# A nanobody at a tryptophan-lined site on a Microvirga DUF469 protein

A tryptophan on one strand of the target, a DUF469 family protein from Microvirga, offers its broad ring to the loops of a nanobody. Other tryptophans, acidic side chains and a glycine-rich loop surround it.

Target sequence: MNNEPCDRRSGKPLSEYVKIVADELPIDAVGLWQIVPQGRLGFGFEGEALTDFVRRCIAELLSRGAVPVVGGGESEHEWIVQRQYGSTPEEIIDNVVREWLANGARDEDPGGLWFALREYVWMPPG

Starting nanobody: EVQLVESGGGLVQAGGSLRLSCVASGITLSNFILAWYRQPPGNERDWVATILRRSTYYADSVKGRFTVSRDNAKNTLYLQMNSLEPEDTATYYCWDLKHNIWGQGTLVTVSS

This is the structural model for those sequences.
């Protein structure tokens, strides 16, 4: 028997969702405002379970080659890389989650942090 | 100069409908992430809806009642609002994420 959490509406297992969270990256970036409510409202996670869900989704996005970004690019690129979170996946995950928790573990909105493939990102030196 | 101008707001009875427009000048809207936000009187600005290249997303409070769309030929973003409730009373703003540009807003008042 599978005791894995499932989405309350669709029934999709957690492991299946995490595998596909990054599938949108070739078309659109993926933002925290999509991830956090999926954990809280879709799967019903709270507290550390919600935090673990968010970490797993970010880890998957990074493993697929995405980087943390915000909007506001001044060129043909939609996104501006956010280097303040560190250079390794672990540093990025830890710092993004720390910031999110420090801001009250909010559901976020589209004006916050996203993850995008490097081909869509303005990557200034330094 | 780049501008976003909202229109279509007004006074409407509960249960009614309105369609808001956001027209861009000085930029082309077709390739950008676009969103509607609203600011109820005396409150902070709240997210309402977002349109991506392939997908649309809605705040829970408006899901099923509001539809976001765009017409690239007219360089215009739309928000169709049906089944309006007094809680929908707010100034509605469109937002272009890439340029970080907000419109001036259009007031929607829903009377009971």

Numbering runs sequentially along each chain and follows no antibody scheme. All structures and binding outcomes here are computed, not measured.

At the start, the binder's CDR1 and CDR3 meet target W79 and W114, while CDR2 reaches from target W33 to the acidic E24 and D28. Each round makes one edit to the running best.

## 1. L97D

Binder L97, in CDR3, rests against target G71, W79 and W114 and forms a backbone hydrogen bond with G72. With aspartate here, association is predicted to be strongly disfavored relative to the starting design. No reliable pose emerges, probably because a carboxylate is costly to strip of water among aromatic rings.

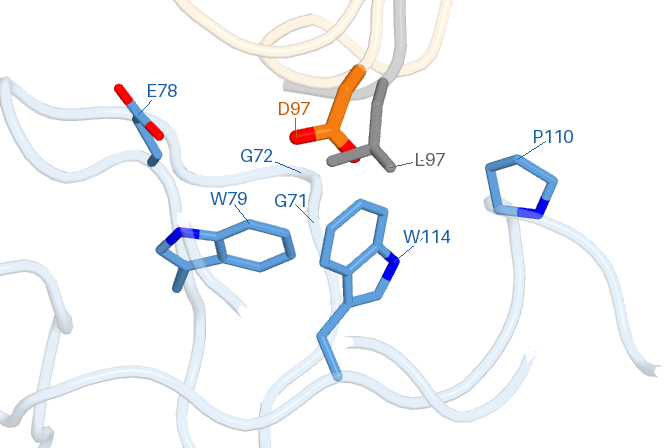
L97D laid onto the earlier pose near target G71, W79 and W114, with the old side chain gray, the new one orange and target residues blue. In every panel, a dashed line is a polar contact in that particular model; the text counts only contacts that most of the models share.

## 2. I33V

Binder I33, in CDR1, touches target W79 and W114. The computed effect of I33V on binding is highly favorable, and it becomes the running best. Valine keeps the same partners, while binder F32 now meets target E78, the R54 backbone bonds to target D28, and S55 bonds to target E24. Removing a methyl group may let the neighboring loops settle closer.

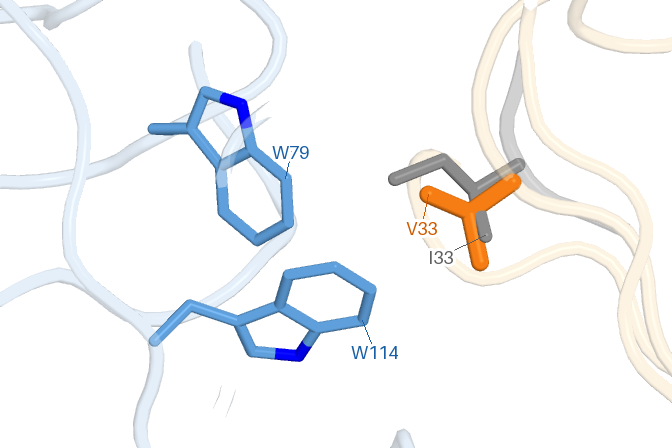
I33V beside target W79 and W114.

## 3. K98R

Binder K98, in CDR3, lies against target E78 and hydrogen-bonds to the backbone of G73, S75 and H77. After K98R, the binder is expected to bind far more loosely. Only the bond to target S75 remains. The charge is unchanged, so the likely problem is shape: a flat guanidinium may not fit where the loop gathers around a compact ammonium group.

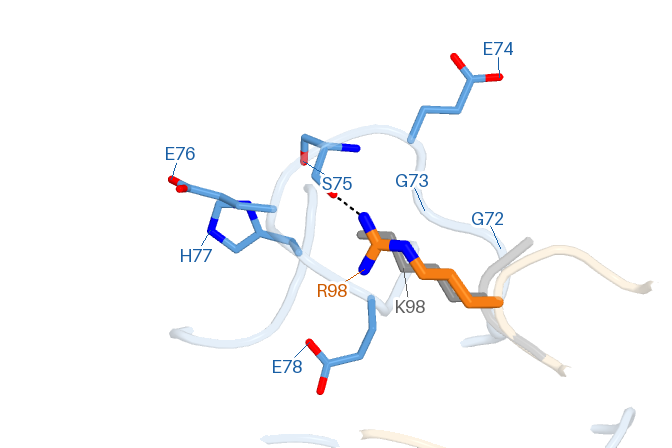
K98R at the target loop from G72 to E78.

## 4. F32Y

Binder F32, in CDR1, contacts target E78 and W79. The predicted outcome of F32Y is a gain in binding, and the edit is carried forward. Tyrosine keeps E78 but leaves W79; binder K98 gains a backbone bond with target G73, and L97 leaves target G71. The hydroxyl shows no bond of its own, so the benefit may come from a small repositioning.

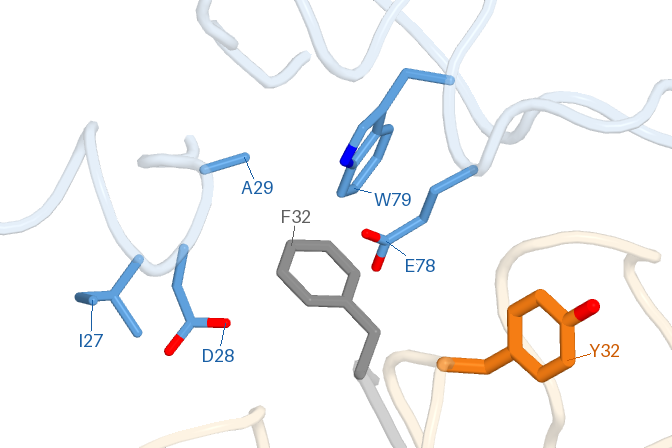
F32Y among target D28, A29, E78 and W79.

## 5. R54F

Binder R54, in CDR2, forms a salt bridge with target E24, leans on I27 and bonds through its backbone to D28. The model suggests that R54F severely hinders recognition. Phenylalanine retains only I27. Binder Y32 picks up target D28, A29 and W79, but L52 loses target W114 and R53 loses hydrogen bonds. The charge pair probably helps hold CDR2 in place.

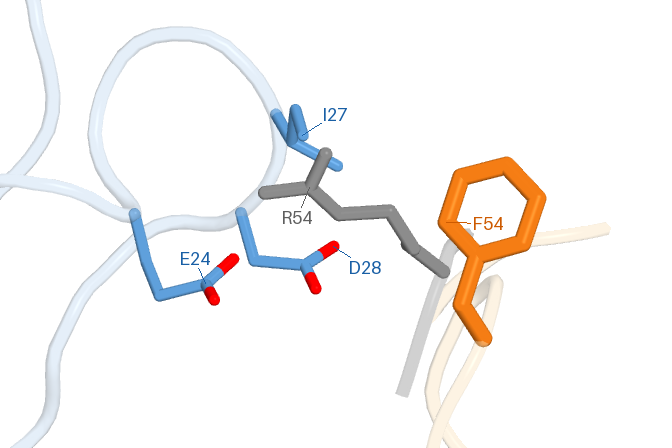
R54F near target E24, I27 and D28.

## 6. L97N

Binder L97 now rests on target W79 and W114. With asparagine, modelled engagement is comparable to the running best, which keeps leucine. N97 touches W79 alone, and binder K98 gains a backbone bond with target G72. Asparagine is close to aspartate in shape, which suggests that charge, more than polarity, was the difficulty in round 1.

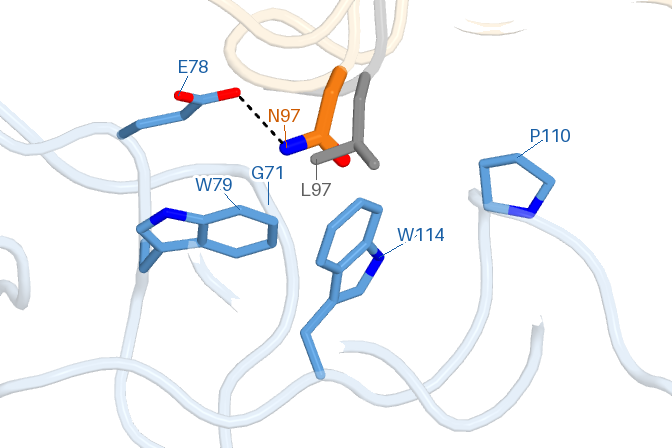
L97N near target G71, W79 and W114.

## 7. L97P

Proline is next to replace binder L97 against target W79 and W114. Association is predicted to be heavily disfavored, and the complex has no dependable arrangement. Proline removes a backbone NH and restricts the chain, which may distort CDR3 just where it runs along the target's glycine-rich loop.

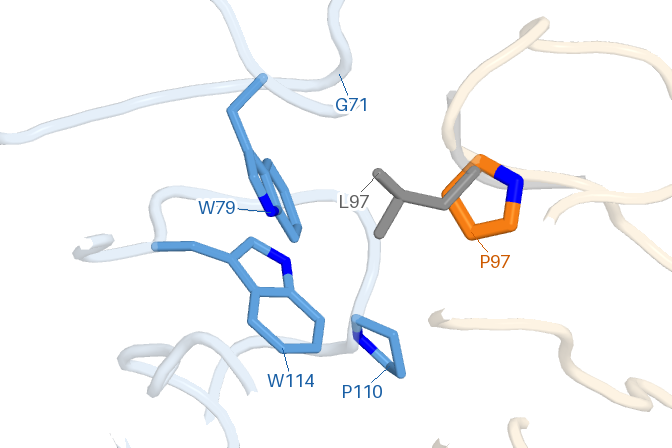
L97P laid onto the earlier pose near target G71, W79, P110 and W114.

## 8. R53Y

Binder R53, in CDR2, forms salt bridges with target D28 and E78 and hydrogen-bonds to D28 and the I27 backbone. The computed effect of R53Y is very unfavorable. The model cannot place the binder with confidence. A neutral ring presumably cannot replace a long cation that links acids from separate parts of the target.

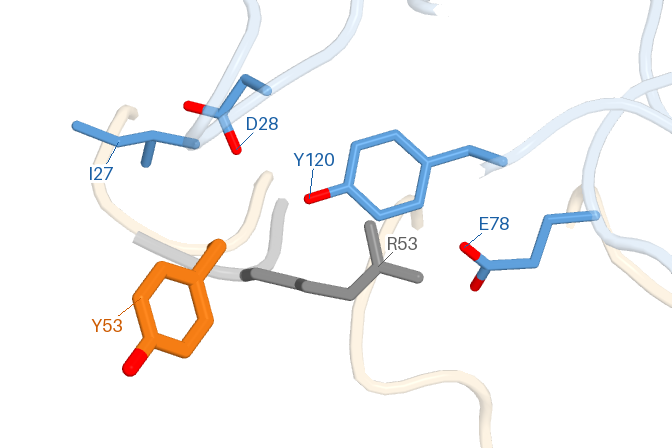
R53Y near target I27, D28, E78 and Y120.

## 9. N31P

Binder N31, in CDR1, only grazes target E78. After N31P, the binder is predicted to bind more tightly, and this becomes the running best. Proline makes no lasting contact with the target, so contacts do not explain the gain. It may stiffen CDR1 in a useful shape.

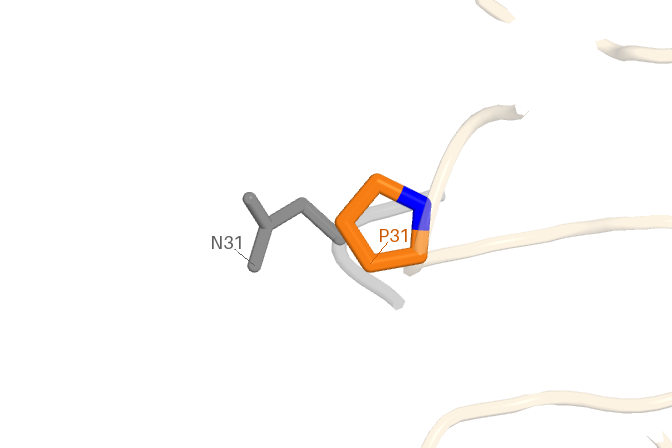
N31P, with no target residue close enough to be drawn.

## 10. L52V

Binder L52, in CDR2, sits against target D28 and W114. The predicted outcome of L52V is a large loss of binding. Valine keeps those partners, and binder Y32 gains target D28, A29 and W79. However, R53 loses its salt bridge to target E78, and the R53 and R54 backbones release target D28. The shorter, β-branched side chain seems to shift the loop.

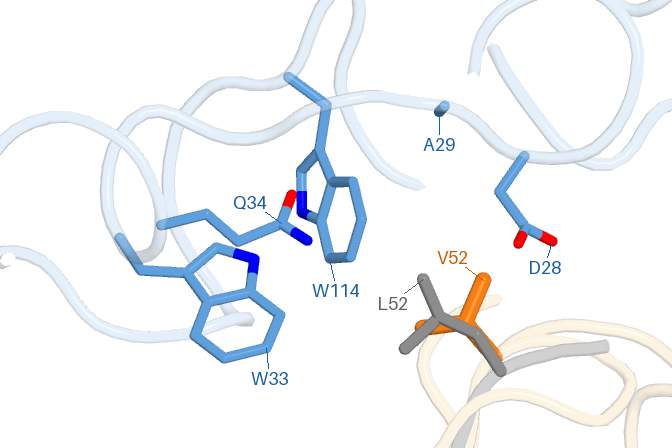
L52V among target D28, W33 and W114.

## 11. L97W

Tryptophan now takes the place of binder L97 against target W79 and W114. The model suggests that this greatly hinders recognition, and it yields no trustworthy pose. Aromatic rings often pair well, but a space that accepts leucine or asparagine is probably too small for an indole.

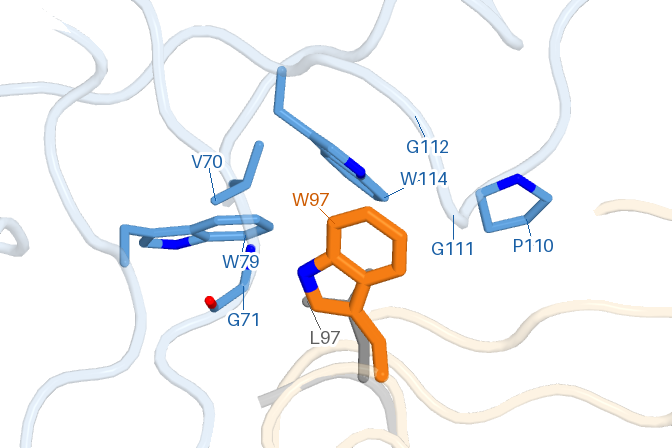
L97W near target G71, W79, P110 and W114.

## 12. Y57A

Binder Y57, in CDR2, lies on target W33 and hydrogen-bonds to Q34. With alanine, computed engagement is on par with the running best, so tyrosine stays. A57 still touches target W33, and binder L52 now reaches it too. The Q34 bond appears dispensable, and the neighboring leucine may make up for the missing ring.

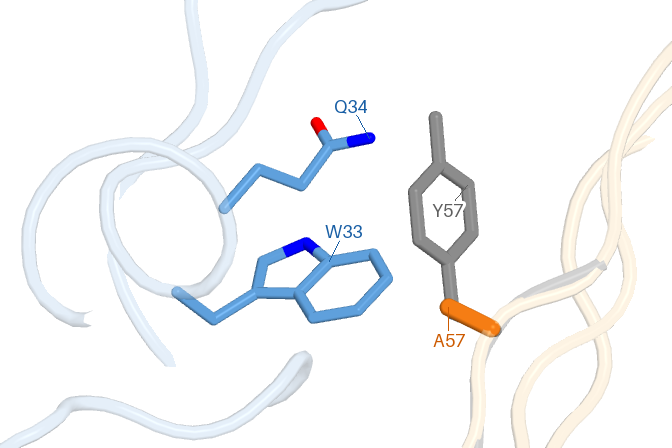
Y57A beside target W33 and Q34.

## 13. Y57W

Binder Y57, the partner of target W33 and Q34, is next enlarged to tryptophan. Association is predicted to be disfavored relative to the running best. W57 touches the same residues without the hydrogen bond, and binder R53 loses its salt bridge and packing with target D28. Since alanine also lacks that hydrogen bond, bulk displacing CDR2 is the likelier cause.

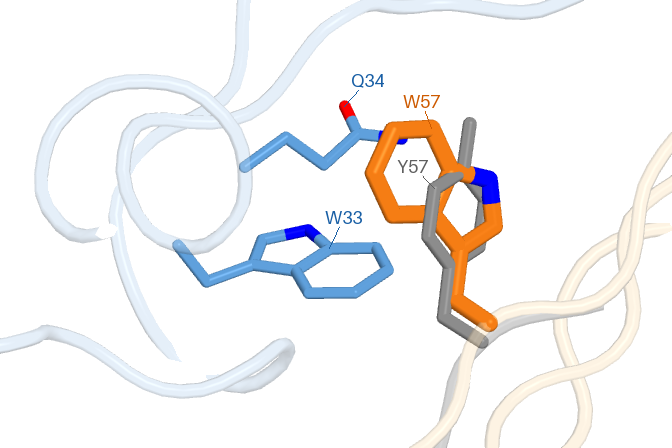
Y57W beside target W33 and Q34.

## 14. L52Y

Tyrosine replaces binder L52 against target D28 and W114. The computed effect on binding is strongly unfavorable, with no convincing pose. The ring probably overfills the space. Together with L52V, this suggests a position sensitive to both size and branching.

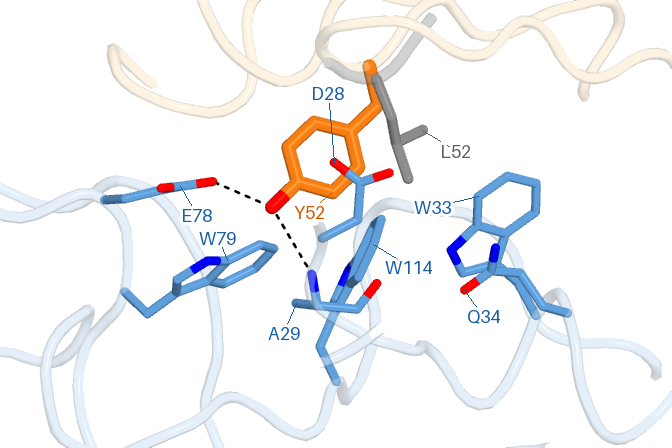
L52Y among target D28, W33, W79 and W114.

## 15. L97D

Aspartate is tried again at binder L97, still against target W79 and W114, now with the CDR1 edits in place. The binder is expected to bind far more loosely, and again no reliable pose forms. The changes to CDR1 apparently do not offset the cost of a charge beside these rings.

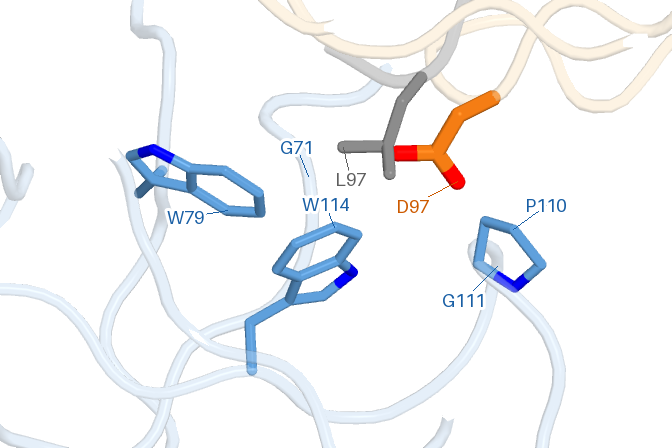
L97D near target G71, W79, P110 and W114.

## 16. R54H

Histidine replaces binder R54, which pairs with target E24 and contacts I27 and D28. The predicted outcome is a loss of binding. H54 keeps the I27 contact and the backbone bond to D28, but the salt bridge goes. Histidine is shorter and mostly neutral; its preserved backbone bond may explain why the loss is milder than with phenylalanine.

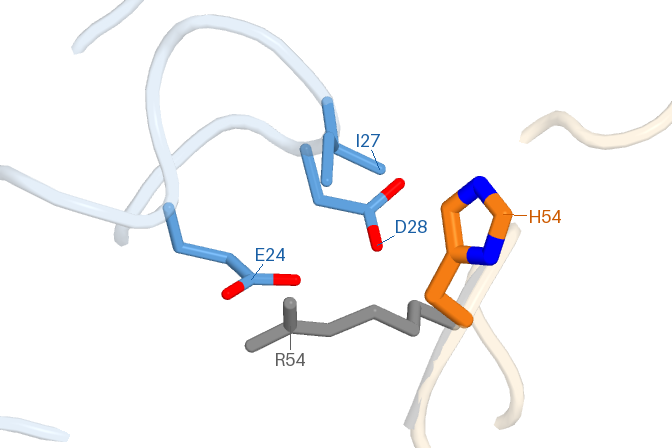
R54H near target E24, I27 and D28.

## 17. K98H

Binder K98 now lies against target G72 and E78 and bonds to the backbone of G73 and S75. The model suggests that K98H hinders recognition. Histidine instead touches target E78 and W79 and bonds to the E78 backbone. Binder Y32 gains target D28, A29 and W79, while R53 loses its salt bridge to target D28. The ring seems unable to reach lysine's place in the loop.

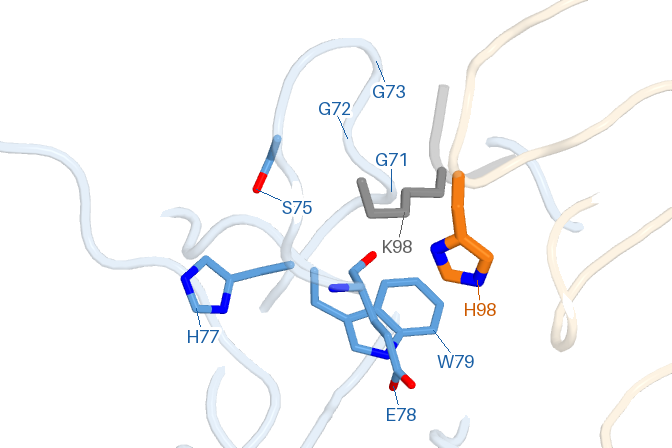
K98H near target G73, S75, E78 and W79.

## 18. K98R

Arginine is tried again at binder K98, which holds target G72, G73, S75 and E78. Modelled engagement is reduced relative to the running best, though less sharply than in round 3. Again the side chain bonds only to the target S75 backbone, while binder L97 regains target G71. The repeat supports the inference that positive charge alone is not enough here.

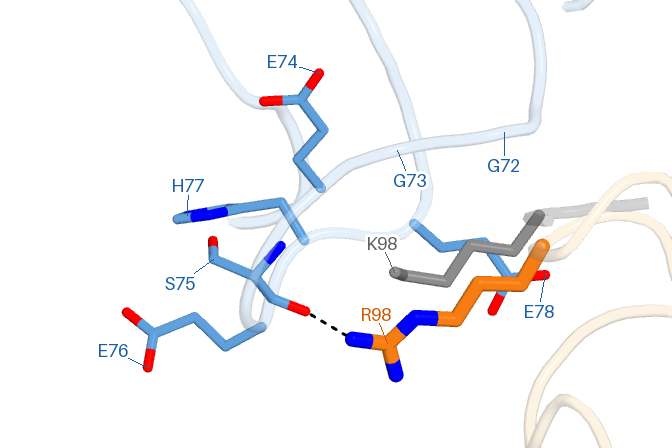
K98R at the target loop from G72 to E78.

## 19. T50E

Binder T50, in CDR2, touches target W33. With T50E, association is predicted to be strongly disfavored, and the binder finds no well-defined placement. Glutamate probably brings both excess length and a poorly solvated charge against the ring, although this one variant cannot separate the two.

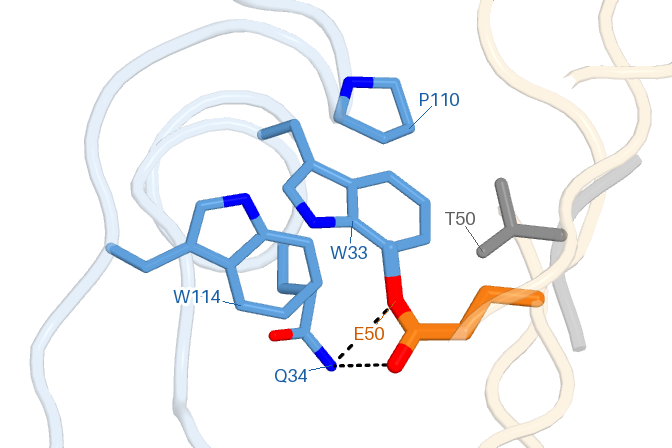
T50E near target W33, P110 and W114.

## What the target wants

The best design overall carries I33V, F32Y and N31P, all in CDR1. Its interface is modelled with confidence, and its predicted binding is far better than the start's.

Final nanobody: EVQLVESGGGLVQAGGSLRLSCVASGITLSPYVLAWYRQPPGNERDWVATILRRSTYYADSVKGRFTVSRDNAKNTLYLQMNSLEPEDTATYYCWDLKHNIWGQGTLVTVSS

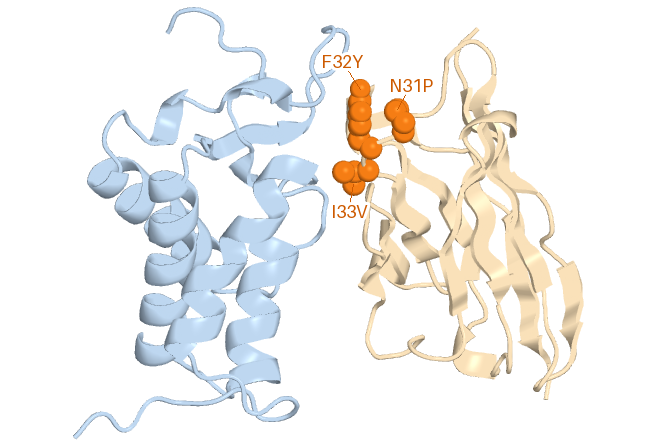
The final complex, with the target pale blue, the binder pale orange and the side chains that differ from the start as orange spheres.

The predictions favor modest, uncharged side chains against the target's tryptophans. At W79 and W114, that means valine at binder position 33 and leucine at 97, where asparagine does about as well. Binder 52 favors leucine against target D28 and W114. Facing target W33, binder 50 favors threonine over glutamate, and 57 accepts tyrosine or alanine. Nearby in CDR1, tyrosine at 32 and proline at 31 are preferred, perhaps for their effects on loop position and shape.

Around these rings, the predictions favor specific cations: binder R53 for target D28 and E78, R54 for target E24, and K98 for the backbone of the glycine-rich loop. Binder Y37 meets target D109, W47 meets W33 and P110, and W95 meets P110 and G111, but these positions remain untested, as does binder K63, which sits near the like charge of target R9.

The predictions disfavor acids at binder 50 and 97, larger rings at 52, 57 and 97, valine at 52, proline at 97, and every tested replacement of R53, R54 or K98, even one that keeps the charge.